Designing a minibinder against a bacterial SnoaL-like protein

A tryptophan on a proline-containing loop is the landmark of this site, which belongs to a bacterial SnoaL-like domain-containing protein. The starting point was a 79-residue minibinder. All structures and effects described here were computed, and none was measured in an experiment.

Target sequence: MTLSKIAALSQVEVQQLAADWYSKLDVHAPLEEYIPMLAEQGSEMCFPEATVYGFDGFKDWYERVIGIFFDEVHTLKKVQVTPKGDKADVKVVVKWEASVWNPPAAKSDRITLDAYQTWVVQRSPLTGKAVIETYIVDSLDYYEGSARL

Starting binder: MAFFARLERNGDILRRRRNGRYFSIRFRLRSDGRYYVLYYARRRDENGRSYIIALMRRISSPDADDDDPEPDLEELEER

That tryptophan, target Trp101, was surrounded at the start by binder Phe3, Leu38, Tyr40, Ile52 and Ala54, with Phe3 and Ile52 also covering target Phe70. The binder's fourth strand paired backbone to backbone with the target loop, through Ile52 to Ser108 and Ala54 to Ala106. Earlier in that strand, binder Arg49 formed a salt bridge with target Glu97.

1. With S50A, I53W and A54V in place, the starting design was predicted to remain the better binder. All three lie in the binder's fourth strand, where Ser50 had hydrogen bonded to target Asp71 and Ser99, Ile53 had grazed Ala106, and Ala54 had rested against Trp101. The variant could not be placed reliably. Larger side chains may have crowded the paired backbones, but no single change can be blamed.

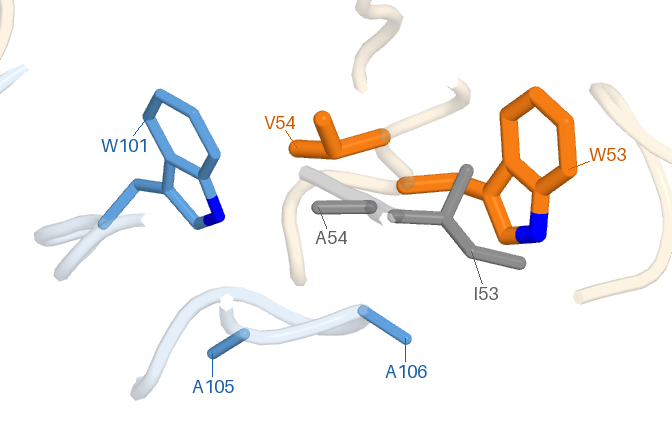
Binder changes A54V and I53W beside target Trp101, Ala105 and Ala106, with old side chains gray, new ones orange and target residues blue. Throughout, dashed lines are the polar contacts of just the one model drawn; the text follows the consensus of the predictions, so the two can differ.

2. The next variant carried F3Y, R6K and Y51F, and its predicted affinity matched the running best. In the binder's first helix, Tyr3 stayed on target Trp101 but traded Phe70 for Pro103, while Lys6 preserved the arginine's hydrogen bond to Asn102. Binder Phe51 left target Lys107 and only brushed Phe70 and Ser108. These conservative swaps were not kept.

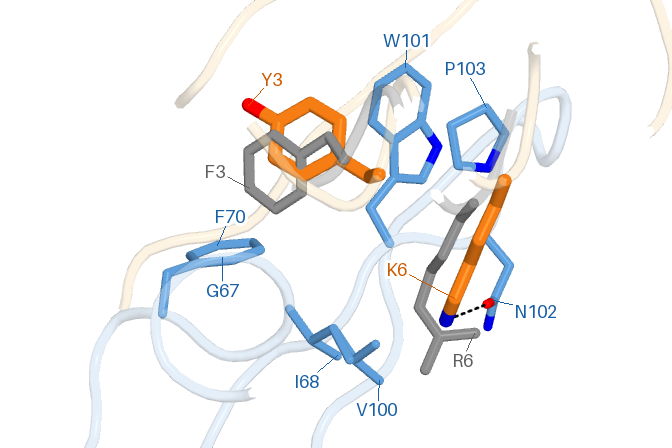
Binder changes F3Y and R6K near target Phe70, Trp101, Asn102 and Pro103.

3. When M1R, F27Y and E77D went into the binder, modelled affinity rose. In the second helix, binder Asp77 formed a salt bridge with target Lys107, whereas the longer glutamate had made no lasting contact. Binder Arg1 found no steady partner and Tyr27 just reached target Pro104, while the unchanged Phe4 settled against Trp101 and Pro103. The charge pair and added packing are both plausible contributors. This became the running best.

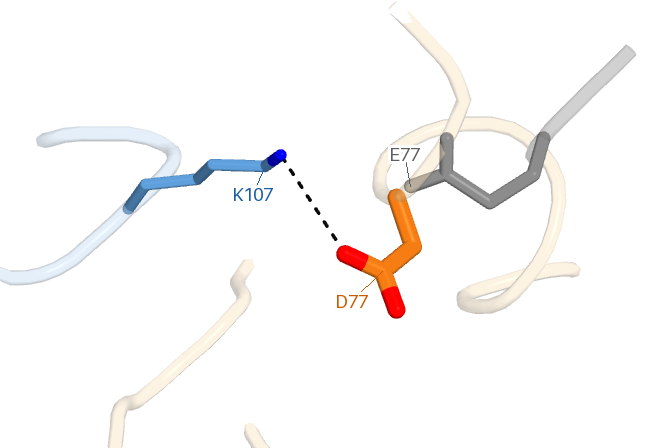
Binder change E77D with target Lys107.

4. Once R49H and Y51W were made, the binder was expected to grip far more loosely than the running best. Binder Arg49 had paired with target Glu97 while lying against the like-charged Arg110, and Tyr51 by now only skimmed Phe70 and Ser108. No dependable pose emerged. Histidine, shorter and mostly neutral, probably could not maintain the salt bridge, although the bulky tryptophan may also have interfered.

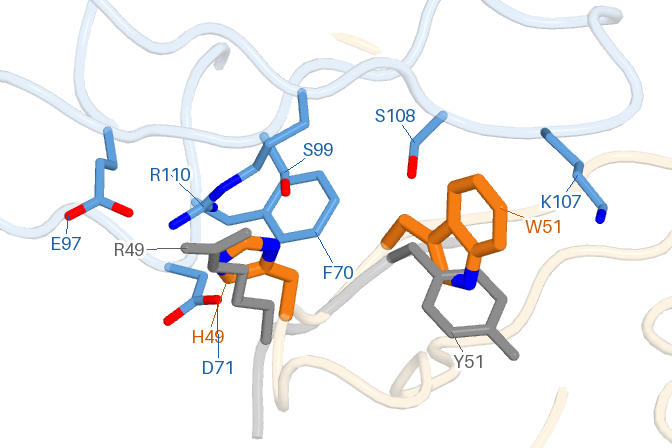
Binder changes R49H and Y51W among target Phe70, Glu97, Ser108 and Arg110.

5. Against a design with Y40A and R49W, the running best was predicted to be much the better binder. Tyr40, on the binder's third strand, had leaned on target Trp101, and alanine removed that ring. Tryptophan at binder position 49 removed the charge facing target Glu97. Either loss could have mattered, and the modelled complex was too uncertain to distinguish them.

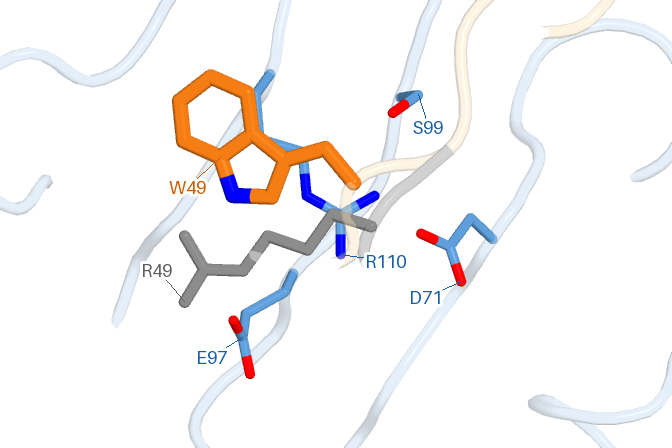
Binder change R49W near target Asp71, Glu97, Ser99 and Arg110.

6. For the variant with Y51W and L76N, computed affinity decreased sharply. Binder Tyr51 had only light contact with target Phe70 and Ser108, as did Leu76 with Lys107, and there was no trustworthy new pose, so the contacts do not explain the drop. Y51W was shared with trial 4, which casts suspicion on it, but asparagine could also have destabilized the binder's second helix.

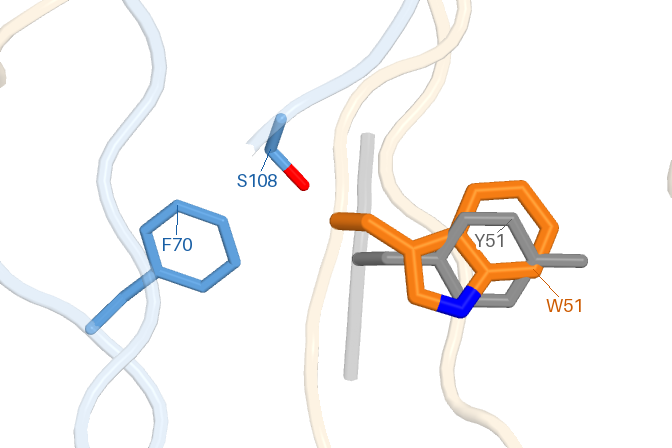
Binder change Y51W beside target Phe70 and Ser108.

7. When R6W, L14I and I53L were introduced, predicted affinity fell steeply. Binder Arg6 had hydrogen bonded to target Asn102 and Ile53 had lain against Lys107, while Leu14, in the first strand, had no steady contact. Without a reliable placement for the variant, a problem at the interface could not be told apart from one within the binder's fold.

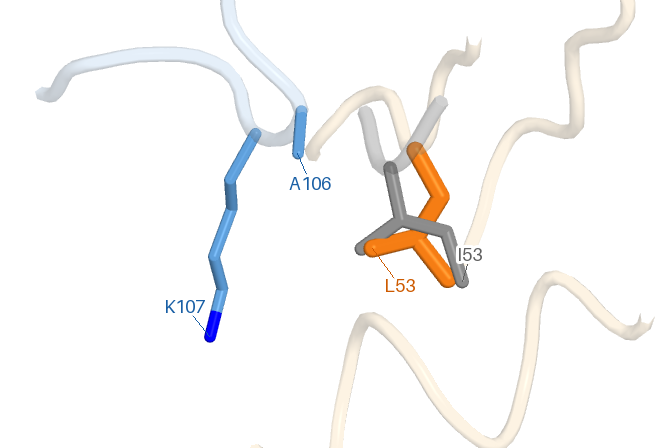
Binder change I53L next to target Ala106 and Lys107.

8. Once A54G and D77E were made, the modelled grip was looser than that of the running best. Glycine removed the methyl group that binder Ala54 had set against target Trp101 and Ala106, and may have made the paired strand more flexible. D77E restored the glutamate that had not engaged target Lys107 at the start. Both explanations are inferences, since the variant's pose was uncertain.

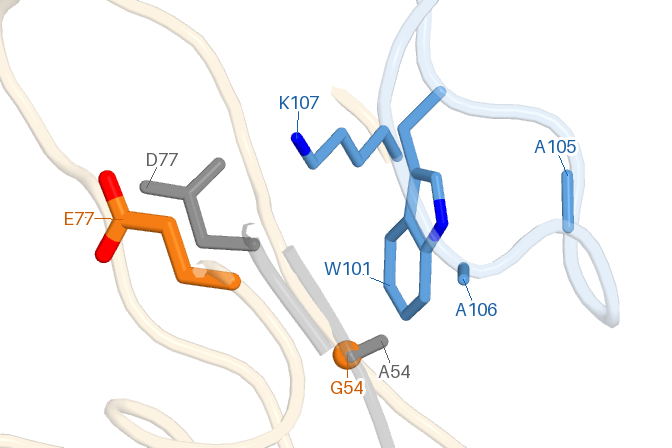
Binder changes A54G and D77E with target Trp101, Ala106 and Lys107.

9. With R49K and I52M applied, the running best remained the better predicted binder by a wide margin. Binder Ile52 had covered target Phe70 and Trp101 while its backbone bonded to Ser108. Methionine is more flexible and lacks the branching that suits a strand, and lysine keeps the charge of Arg49 without its flat guanidinium group. No convincing complex emerged to show which difference mattered.

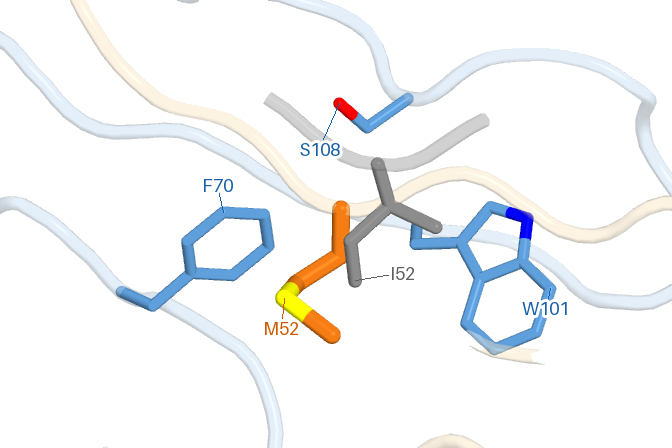
Binder change I52M near target Phe70, Trp101 and Ser108.

10. The variant bearing F4L and R42N showed a large decrease in computed affinity. Phe4, in the binder's first helix, had rested on target Trp101 and Pro103, and Arg42, in its third strand, on Phe70. The smaller replacements may have left these rings less well covered, though the variant could not be positioned with confidence.

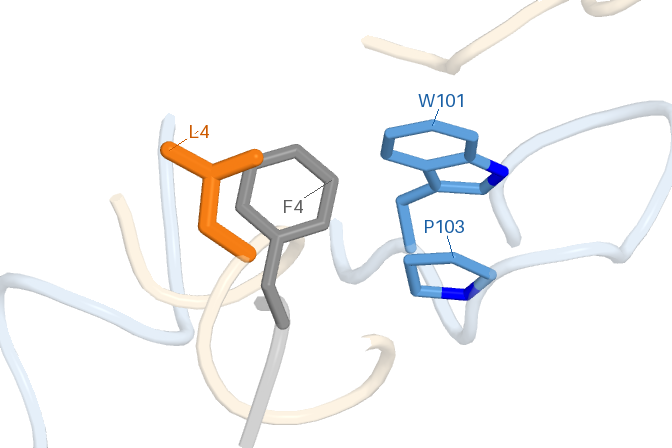
Binder change F4L beside target Trp101 and Pro103.

11. When R6G and R49T were put in, expected affinity dropped heavily. The binder gave up the side chains that had bonded to target Asn102 and Glu97, and no clear pose was found. Glycine tends to weaken helices, and threonine is short and uncharged, so either change could have been responsible. The design from trial 3 stayed the running best.

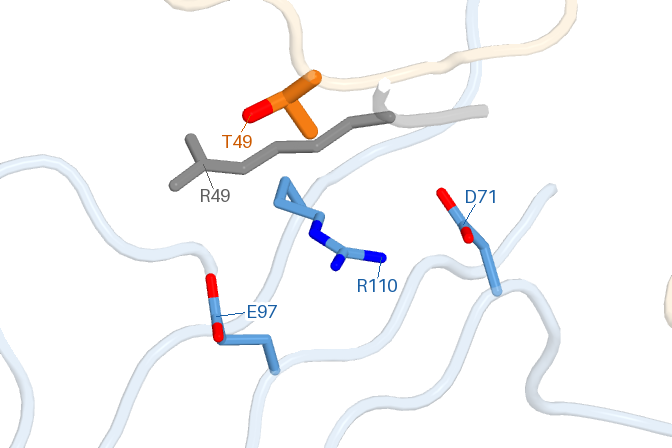
Binder change R49T near target Asp71, Glu97 and Arg110.

12. Once A2S and R6W were made, the binder was predicted to grip far more tightly, and it became the running best. In place of the arginine's bond to target Asn102, binder Trp6 nestled among Ile68, Phe70, Trp101 and Pro103 and hydrogen bonded to the backbone at Gly67 and Ile68. An indole suits such a spot, offering both a broad nonpolar face and an NH donor. The pose shifted, and binder Arg1 gained backbone bonds to target Asp26 and Asp71 and contact with His28. Binder Ser2 left target Gly67 to graze Phe70 and Asp71, Phe3 lost Pro103, and Phe4 lost Trp101 and Pro103. R6W had also been part of the poor variant in trial 7, so it may have needed Ser2, or been undermined there by the accompanying changes.

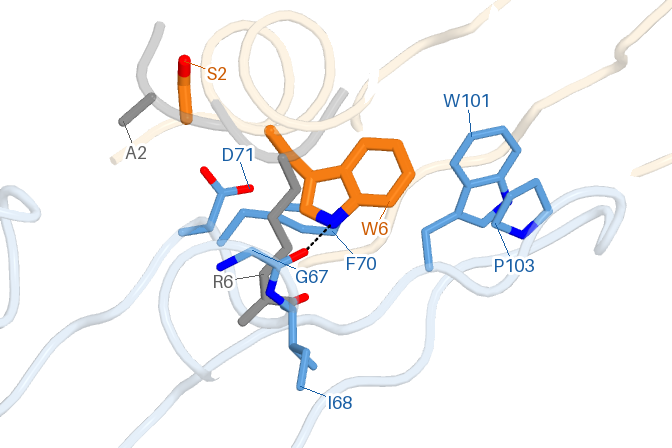
Binder changes R6W and A2S among target Gly67, Ile68, Phe70, Asp71, Trp101 and Pro103.

13. With L29R and I53L added, the running best was matched as a predicted binder. Binder Leu53 kept the isoleucine's contact with target Lys107 but not with Ala106. Arg29, on the binder's second strand, just reached target Pro103, where leucine had made no steady contact. The interface altered little, and neither change was adopted.

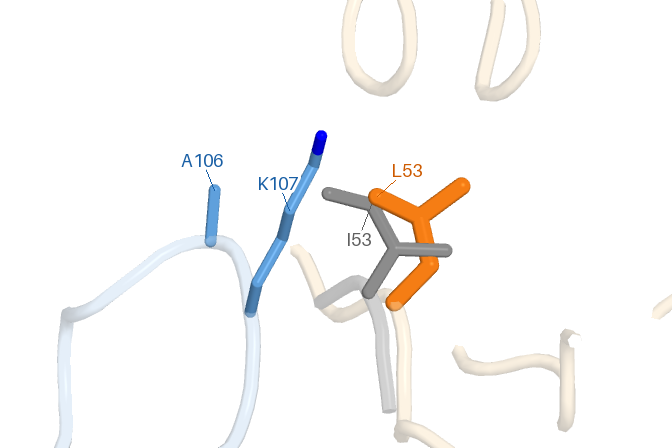
Binder change I53L beside target Ala106 and Lys107.

14. In the variant with R1Y and S2N, modelled affinity decreased greatly. Binder Arg1 had lain against target Val27 and His28, with backbone bonds to Asp26 and Asp71, but neither new residue held a steady contact. The pose moved, separating binder Trp6 from target Ile68, breaking a salt bridge from Arg42 to Asp71, and costing Arg49 its hydrogen bond to the Glu144 backbone. The binder's N-terminus apparently helped position the wider interface.

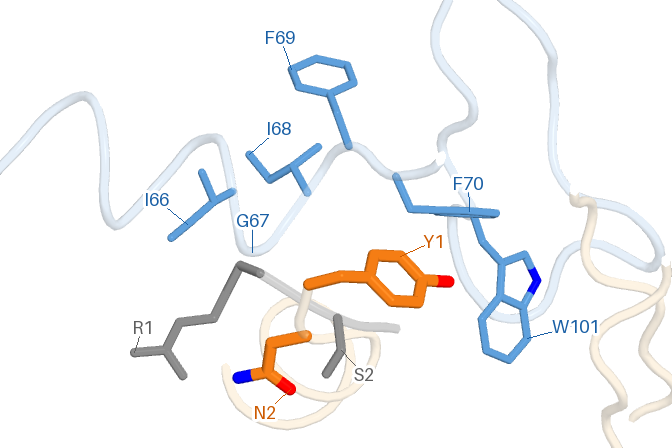
Binder changes R1Y and S2N with target Ile66 through Phe70 and Trp101.

15. When L29R, I53L and E78R went in together, predicted affinity held. Binder Arg29 and Leu53 behaved as in trial 13, and position 78, in the second helix, had no steady target contact with either charge. Binder Trp6 lost its packing against target Ile68 and Pro103 at no evident cost. The charge reversal therefore looked neutral, and the running best stood.

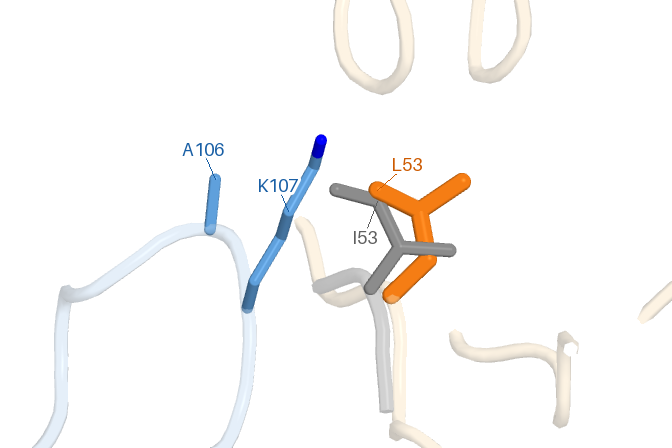
Binder change I53L with target Ala106 and Lys107.

16. Once V37R and I53L were made, the computed grip was tighter, and both were carried forward. Binder position 37, in the third strand, had no steady target contact before or after. Binder Leu53 again kept target Lys107 and lost Ala106, and Ile52 stopped packing against Ser108, so the contacts do not account for the gain. Arg37 may have acted indirectly, or L29R may have masked a benefit of Leu53 earlier.

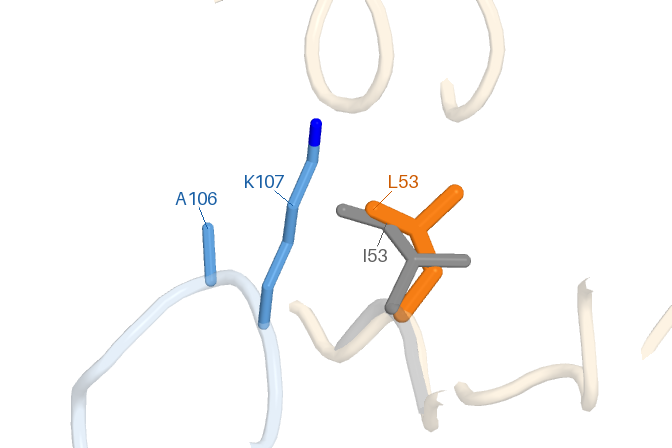
Binder change I53L near target Ala106 and Lys107.

17. Faced with R1E, L29Q and R49P, the running best was predicted to be by far the better binder. Glutamate reversed the binder's charge near target Asp26 and Asp71, and glutamine replaced a leucine that now rested on target Pro103. Proline, a poor strand residue, removed the arginine that had contacted target Arg110 and Gly145 and bonded to the Glu144 backbone. Any of these could have hurt, and no reliable pose was obtained.

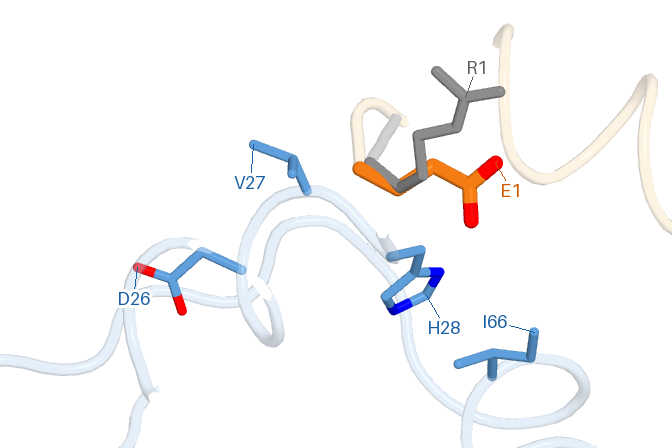
Binder change R1E near target Asp26, Val27, His28 and Ile66.

18. For the variant combining F3W, W6Y and N10F, expected affinity was far below the running best. All three sit in the binder's first helix, where Phe3 had covered target Phe70 and Trp101, and Trp6 and Asn10 had bonded to the Gly67 backbone. Phenylalanine's side chain cannot donate that bond, tyrosine places its donor differently, and Trp3 may have crowded its neighbors. The uncertain pose left these possibilities open.

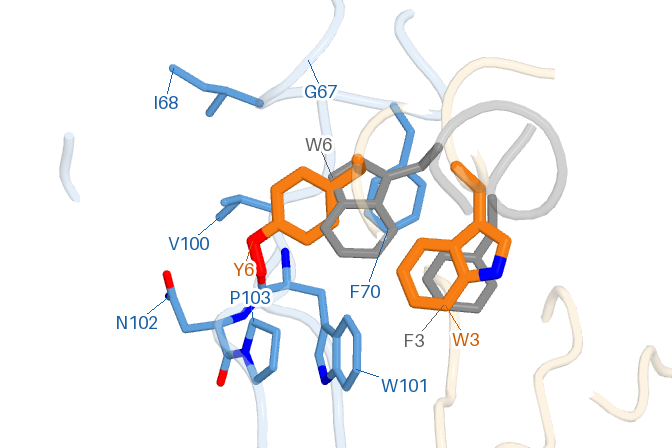
Binder changes W6Y and F3W among target Gly67, Ile68, Phe70, Trp101 and Pro103.

The best design overall came from trial 16 and carried M1R, A2S, R6W, F27Y, V37R, I53L and E77D. It was predicted to bind far better than the start, and its interface was modelled with confidence.

Final binder: RSFFAWLERNGDILRRRRNGRYFSIRYRLRSDGRYYRLYYARRRDENGRSYILALMRRISSPDADDDDPEPDLEELDER

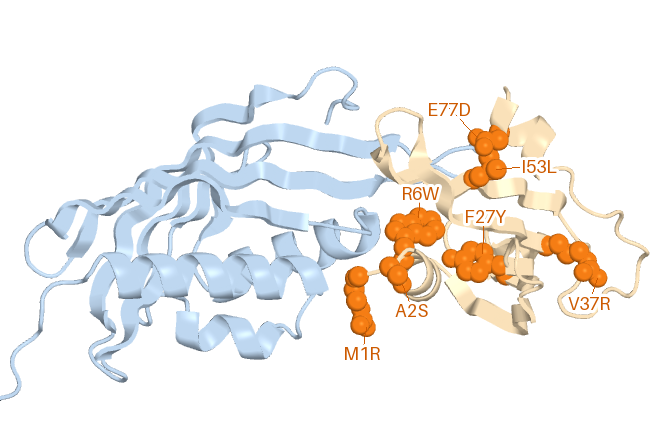
The whole final complex, with the target pale blue, the binder pale orange and side chains that differ from the start as orange spheres.

The predictions favor a binder that covers target Phe70, Trp101 and Pro103 with nonpolar side chains. In the best design these came from binder Phe3, Trp6, Leu29, Leu38, Ile52, Ala54 and Met56, with Trp6 and Asn10 also supplying hydrogen bonds to the target backbone around Gly67. They also favor a fourth strand paired with target Ala106 and Ser108, holding a branched isoleucine at binder position 52 and a small alanine at 54.

Around that core, the favored binder has Arg1 against target Val27 and His28, followed by a small serine, and Arg49 reaching target Arg110 and the Glu144 backbone. Target Lys107 is met by binder Tyr51 and Leu53 for packing and by Asp77 for charge.

Changes to be wary of include replacing binder Arg1 or Arg49, putting tryptophan at 51 or 53, altering Ile52 or Ala54, and disturbing the donors at 6 and 10. Each appeared only in variants predicted to bind worse, though always alongside other changes, so their individual costs remain uncertain.